# Antibody Mutations at the Surface of a PqqD Family Protein

The target is a PqqD family protein from Lachnospiraceae, possibly a single domain of it. The site is a highly charged helical surface and its neighbouring loops, and the binder is an antibody Fv. All structures and binding effects here are model predictions, not experimental findings.

Target: MGRKKEKKENYLDYVFMKNPAYAWKEKEDGLVCLIIEWKGFYHWLAQKVFHRPKQSEIAMDALGSFVWKQLDGKRDMHEVAELVKQEFGEKADPVYERLIKFVEIMRDNKFVLLKEERKDA

Starting antibody: VH: QVQLVESGGGVVQPGRSLRLSCAASGFTFRNYKMHWVRQAPGKGLEWVAIIRRDADNKYYADSVKGRFTISRDNSKNTLHLQMNSLRAEDTAIYYCARFNYSNNPSEMSLFLDVWGQGTTVTVSS VL: QSVLTQPPSVSEAPRQRVTISCSGSSSDFGKLFLNWYQQFPGKAPKLLIYYNNKRPSGVSDRFSGSKSGTSASLAISGLQSEDEAYYYCAAYLILAHSMVFGGGTKLTVL

Numbering is sequential along each chain. Each step mutates the running best, initially the starting antibody.

## Heavy CDR-H3 and its neighbours

Step 1 changes heavy Tyr59 to Arg and heavy Tyr101 to Leu, and the variant is predicted to reduce affinity sharply. Tyr59 in CDR-H2 grazes target Lys74, while Tyr101 in CDR-H3 rests against target His78. The variant yields no reliable complex. Positive charge near a lysine or the loss of an aromatic partner for His78 could be responsible.

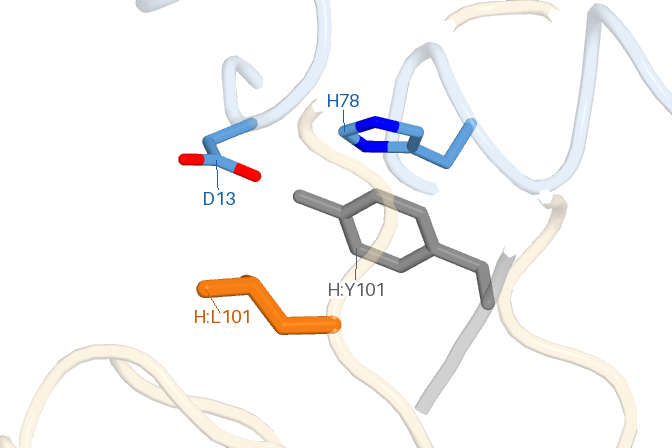
Heavy Tyr101 to Leu, overlaid on the earlier pose near target Asp13 and His78, with the old side chain gray, the new one orange and target residues blue. Dashes in these pictures mark polar contacts in a single prediction; the discussion ignores those that don't recur across predictions.

In step 2, heavy Tyr101 to Gly with heavy Leu110 to Trp makes for a much worse predicted binder. Leu110 lies against target Glu79 and Glu82, and its backbone hydrogen-bonds to Glu82. The variant cannot be placed with confidence. Glycine removes the ring beside target His78 and tryptophan may crowd the helix, but their effects cannot be separated.

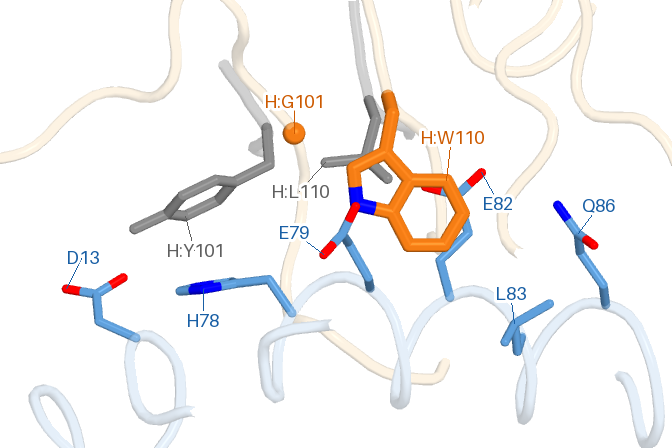
Heavy Leu110 to Trp and Tyr101 to Gly, overlaid on the earlier pose near target His78, Glu79 and Glu82.

Step 3, heavy Asn103 to Ser, keeps predicted affinity near baseline. Asparagine brushes target His78, whereas serine brushes target Tyr96, suggesting that neither small polar residue contributes much. Heavy Arg53 gains a salt bridge to target Asp76 without clear benefit, and the mutation is not kept.

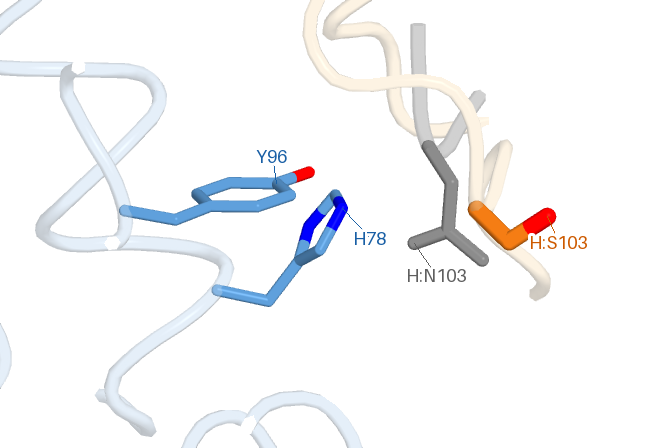
Heavy Asn103 to Ser, with target His78 and Tyr96.

Step 4 evaluates heavy Tyr59 to Arg with heavy Asn103 to Val, which greatly hurts modelled binding. Both original residues touch the target only lightly, yet no dependable pose emerges. Arg59 also appears in step 1, making repulsion from target Lys74 a plausible but unproven cause.

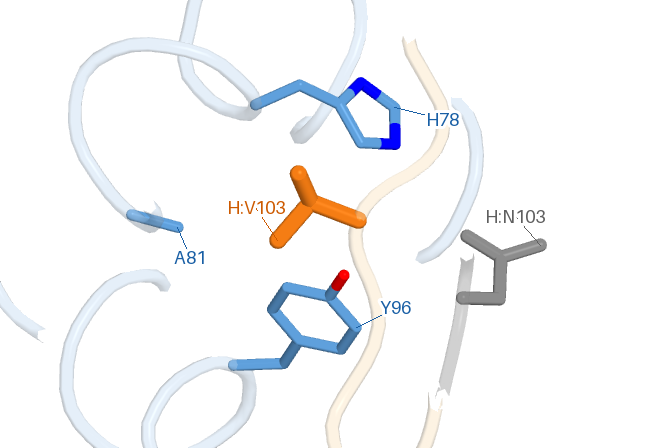
Heavy Asn103 to Val, overlaid on the earlier pose near target His78, Ala81 and Tyr96.

## Light CDR-L3 and heavy CDR-H2

In step 5, with light His97 changed to Trp, the target is expected to find the antibody an essentially unchanged partner. Histidine packs against target Arg75. The larger ring also reaches target Lys74, whose backbone gains a hydrogen bond from heavy Arg52. More contact does not guarantee improvement, and His97 stays.

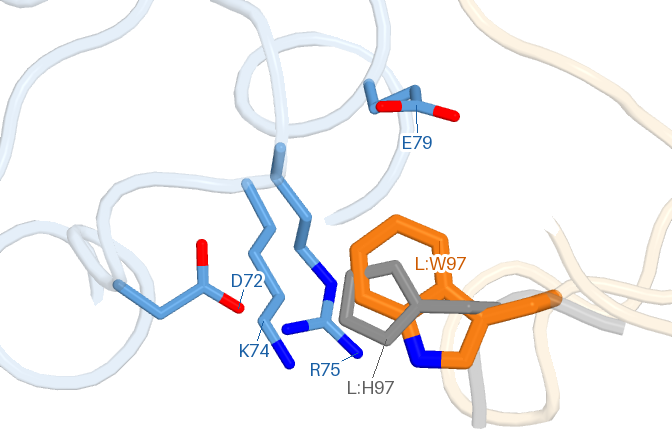
Light His97 to Trp, with target Asp72, Lys74, Arg75 and Glu79.

Step 6, heavy Asp56 to Tyr, is predicted to be a strongly affinity-reducing change. Aspartate packs against target Arg118 and forms a salt bridge with it. Neutral tyrosine cannot make that bridge, which may be why no convincing complex forms in this background.

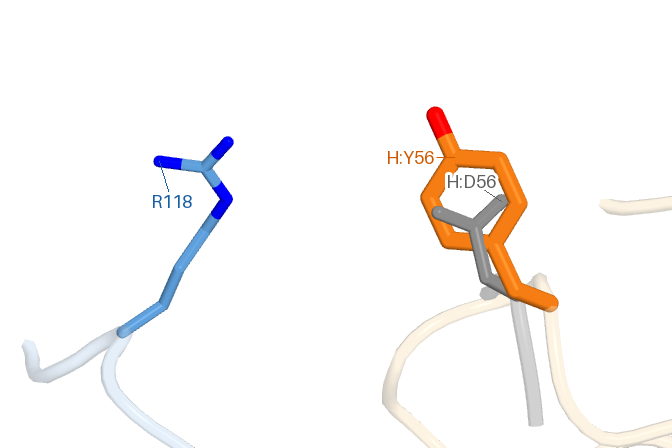
Heavy Asp56 to Tyr, with target Arg118.

In step 7, heavy Arg53 to Ser makes for a far weaker binder in the model. Arginine lies against target Asp13 and hydrogen-bonds to its backbone, while the serine variant has no trustworthy pose. This acidic neighbourhood probably favors a long, positive side chain.

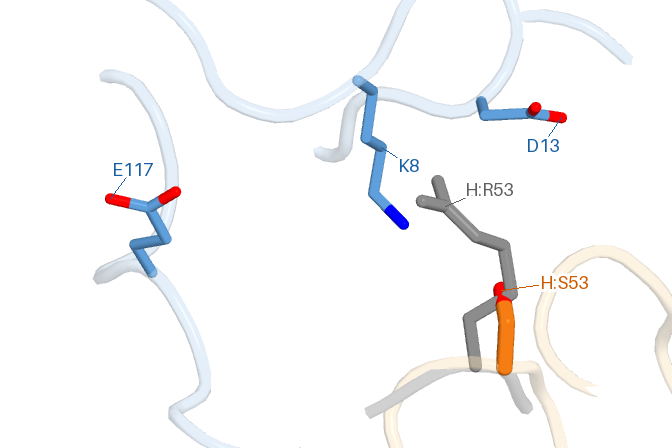
Heavy Arg53 to Ser, with target Lys8, Asp13 and Glu117.

Step 8 combines heavy Asp56 to Trp with light Ile94 to Leu, lowering predicted affinity steeply. The binding geometry becomes uncertain. Tryptophan forfeits the salt bridge to target Arg118, and leucine reshapes a side chain fitted against target Arg75, Glu79, Glu82 and Leu83. Either could be the cause.

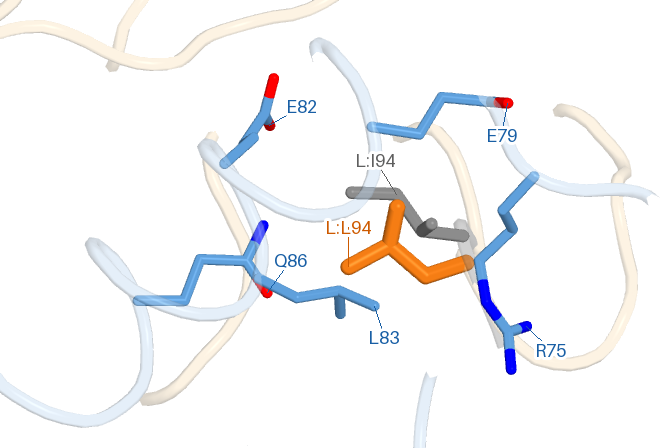
Light Ile94 to Leu, overlaid on the earlier pose near target Arg75, Glu79, Glu82 and Leu83.

## CDR-H3 against the target helices

Step 9 evaluates heavy Met108 to Ile, which helps predicted binding. Methionine contacts target Ala81, Glu82 and Tyr96. Isoleucine keeps these and adds target Lys85 and Val95, so its branched, less flexible shape seems to fit this partly hydrophobic patch better.

Elsewhere, heavy Arg52 now packs against target Lys74 and hydrogen-bonds to its backbone, and the backbone of light Leu95 bonds to target Arg75. This variant becomes the running best.

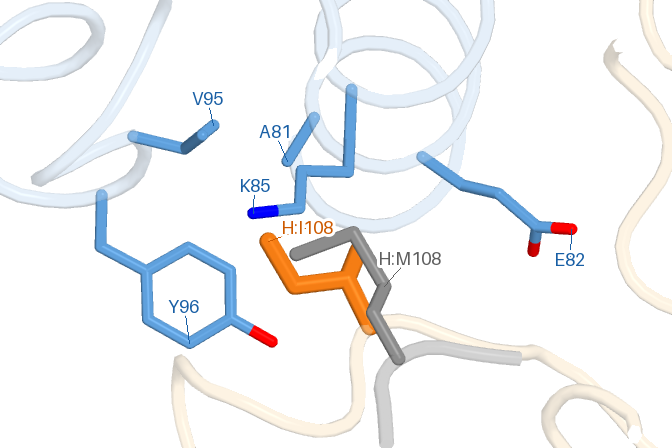
Heavy Met108 to Ile, with target Ala81, Glu82, Lys85, Val95 and Tyr96.

In step 10, heavy Asp56 to Glu with heavy Leu110 to Ile gives the target a much looser predicted partner. Asp56 by now only grazes target Lys74, and glutamate finds no lasting contact. Ile110 keeps the backbone bond to target Glu82, but packs against Glu79 and Glu82 instead of His78 and Glu79.

Heavy Arg52 also loses its packing with target Lys74, heavy Asn57 its bond to that residue's backbone, and heavy Ile108 its contact with target Lys85. Even conservative mutations can apparently unsettle a wider network.

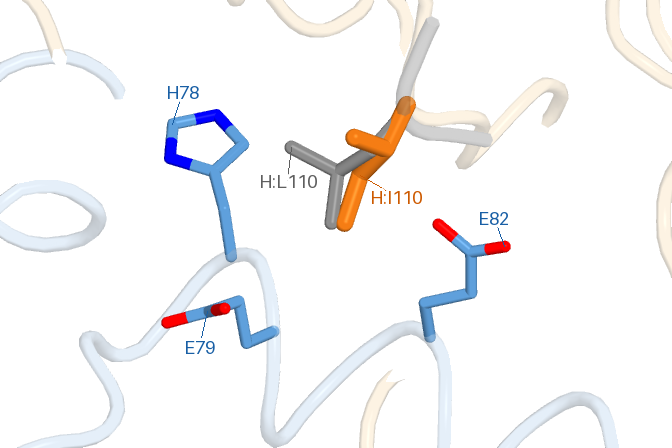
Heavy Leu110 to Ile, with target His78, Glu79 and Glu82.

Step 11, heavy Leu110 to Phe, is computed to be a severely affinity-reducing change. Leucine sits against target His78 and Glu79, while phenylalanine leaves no credible pose. The space beside this helix may be too tight for a rigid ring.

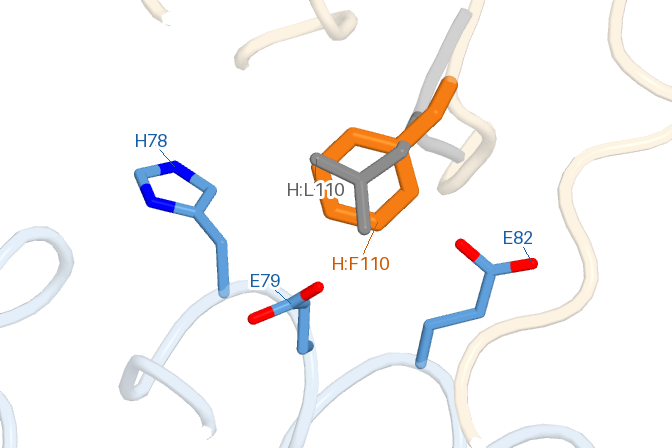
Heavy Leu110 to Phe, with target His78, Glu79 and Glu82.

## The heavy and light loops around the site

In step 12, heavy Asp56 to Tyr, now alongside Ile108, makes for a much poorer predicted binder. Where aspartate skims target Lys74, tyrosine packs against target Arg118. However, heavy Arg52 loses its hold on Lys74, and heavy Leu110 leaves target His78. The new contact seems to come at the expense of more central ones.

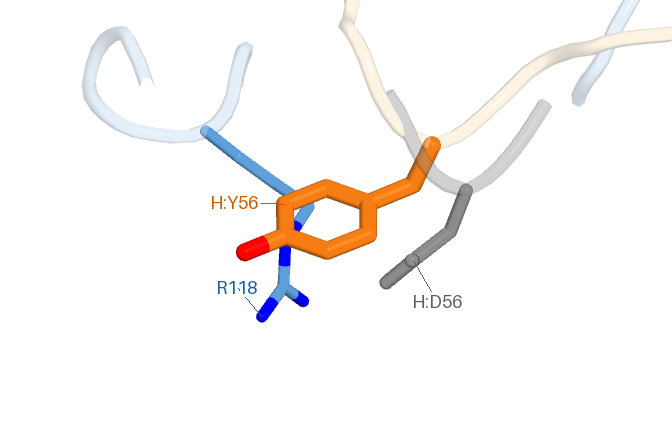
Heavy Asp56 to Tyr, with target Arg118.

Step 13, heavy Ala55 to Pro, raises predicted affinity. Neither residue touches the target consistently. Heavy Leu110 gains packing with target Glu82, while heavy Arg53 loses its bond to the backbone of target Asp13. These contacts do not clearly explain the result, though proline may stiffen CDR-H2 in a useful shape. Pro55 joins the running best.

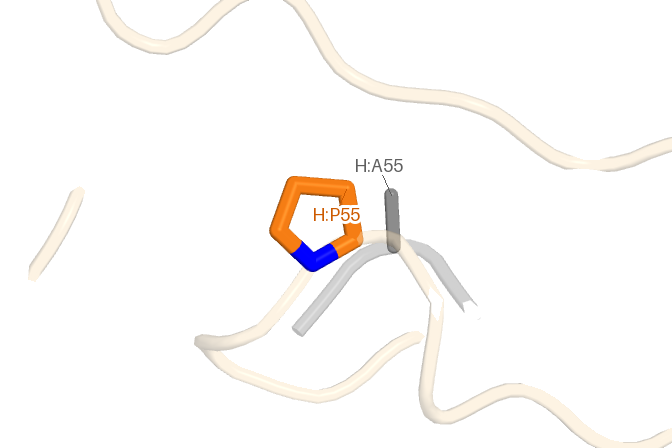
Heavy Ala55 to Pro, with no target residue close enough to be drawn.

Step 14 evaluates heavy Ser109 to Arg, which badly hurts modelled binding. Serine makes only slight contact with target Glu82. Arginine might seem a natural partner for glutamate, but no reliable complex results. Its bulk may disturb the loop between heavy Ile108 and Leu110.

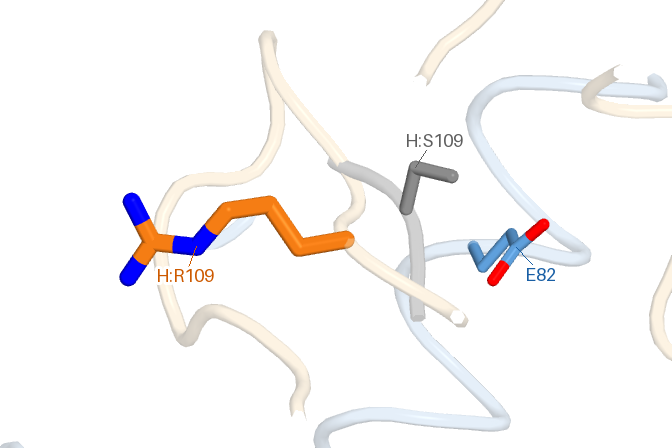
Heavy Ser109 to Arg, overlaid on the earlier pose near target Glu82.

In step 15, with heavy Asn57 changed to Arg and heavy Ile108 to Thr, the target is expected to find a far looser partner. Asn57 packs against target Lys74 and bonds to its backbone, while Ile108 covers the patch around target Val95. The variant has no settled pose. Arginine could repel the lysine, and the smaller, polar threonine could weaken the packing.

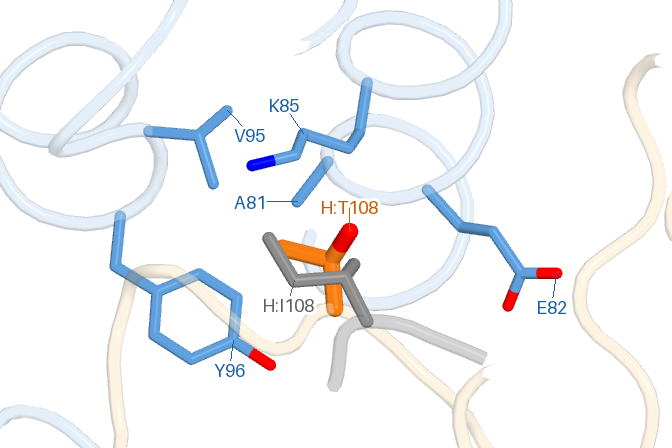
Heavy Ile108 to Thr, with target Ala81, Glu82, Lys85, Val95 and Tyr96.

Step 16, heavy Leu110 to Phe in the Pro55 background, is predicted to reduce affinity drastically. Leucine now packs against target His78, Glu79 and Glu82, and phenylalanine again gives no dependable complex. This supports the idea that space here is limited.

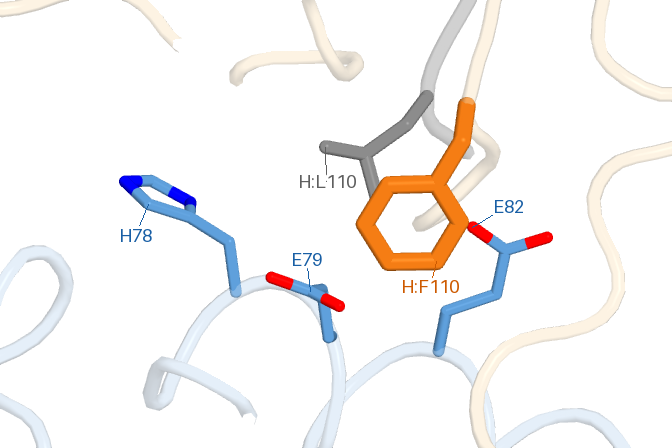
Heavy Leu110 to Phe, overlaid on the earlier pose near target His78, Glu79 and Glu82.

In step 17, heavy Asp56 to Tyr with light Leu95 to Ile makes for a better predicted binder. Tyrosine trades a glancing contact with target Lys74 for packing against target Arg118 and Ala121. Ile95 preserves leucine's packing with target Leu83 and its backbone bond to target Arg75. Heavy Arg53 gains packing and a salt bridge with target Glu117.

Both mutations are kept. Tyr56 fared badly in steps 6 and 12, so Pro55 or Ile95 may help accommodate it, but neither new mutation can be credited alone.

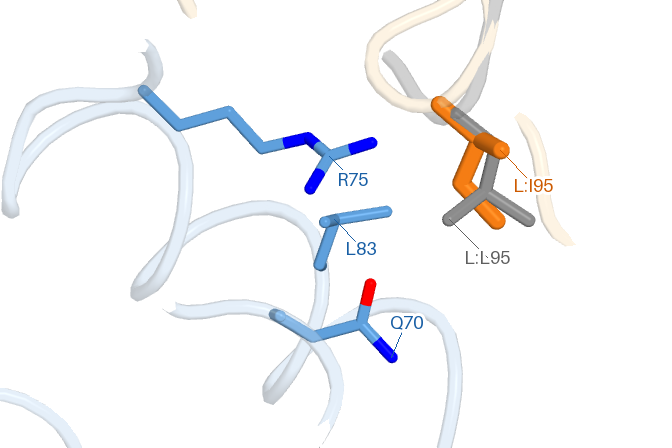
Light Leu95 to Ile, with target Gln70, Arg75 and Leu83.

## The whole interface

The best design overall carries heavy Ala55 to Pro, Asp56 to Tyr and Met108 to Ile, plus light Leu95 to Ile. Its modelled interface is confident, and its predicted binding is far better than that of the starting antibody.

Final antibody: VH: QVQLVESGGGVVQPGRSLRLSCAASGFTFRNYKMHWVRQAPGKGLEWVAIIRRDPYNKYYADSVKGRFTISRDNSKNTLHLQMNSLRAEDTAIYYCARFNYSNNPSEISLFLDVWGQGTTVTVSS VL: QSVLTQPPSVSEAPRQRVTISCSGSSSDFGKLFLNWYQQFPGKAPKLLIYYNNKRPSGVSDRFSGSKSGTSASLAISGLQSEDEAYYYCAAYLIIAHSMVFGGGTKLTVL

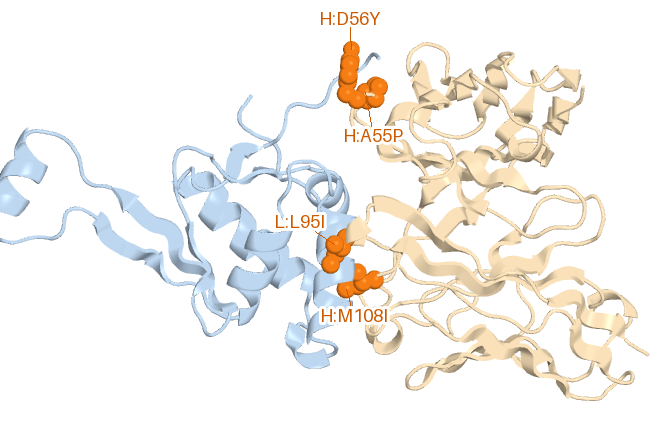
The final complex, with the target pale blue, the antibody pale orange and side chains that differ from the start as orange spheres.

The predictions favor closely fitted aliphatic residues against the target helices: isoleucine at heavy 108, beside target Val95 and Tyr96, and leucine at heavy 110, along target His78, Glu79 and Glu82. Heavy Tyr101 and light Phe33, Tyr92, Ile94 and Ile95 extend this packing, although their individual contributions are not isolated.

Positive side chains meet the target's acids in the modelled interface. Heavy Lys33 pairs with target Asp76 and Glu79, heavy Arg52 with Glu79, heavy Arg53 with Asp13 and Glu117, and light Lys31 with Glu87. Heavy Arg52 and Asn57 also hold the backbone of target Lys74. Tyrosine at heavy 56, against target Arg118, is favored only in the company of heavy Pro55 and light Ile95.

The predictions argue against aromatic rings at heavy 110, serine at heavy 53 and arginine at heavy 109. Less certainly, since these come only from paired mutations, they also disfavor losing the ring at heavy 101, placing a polar residue at heavy 108, and adding arginine at heavy 57 or 59, next to target Lys74.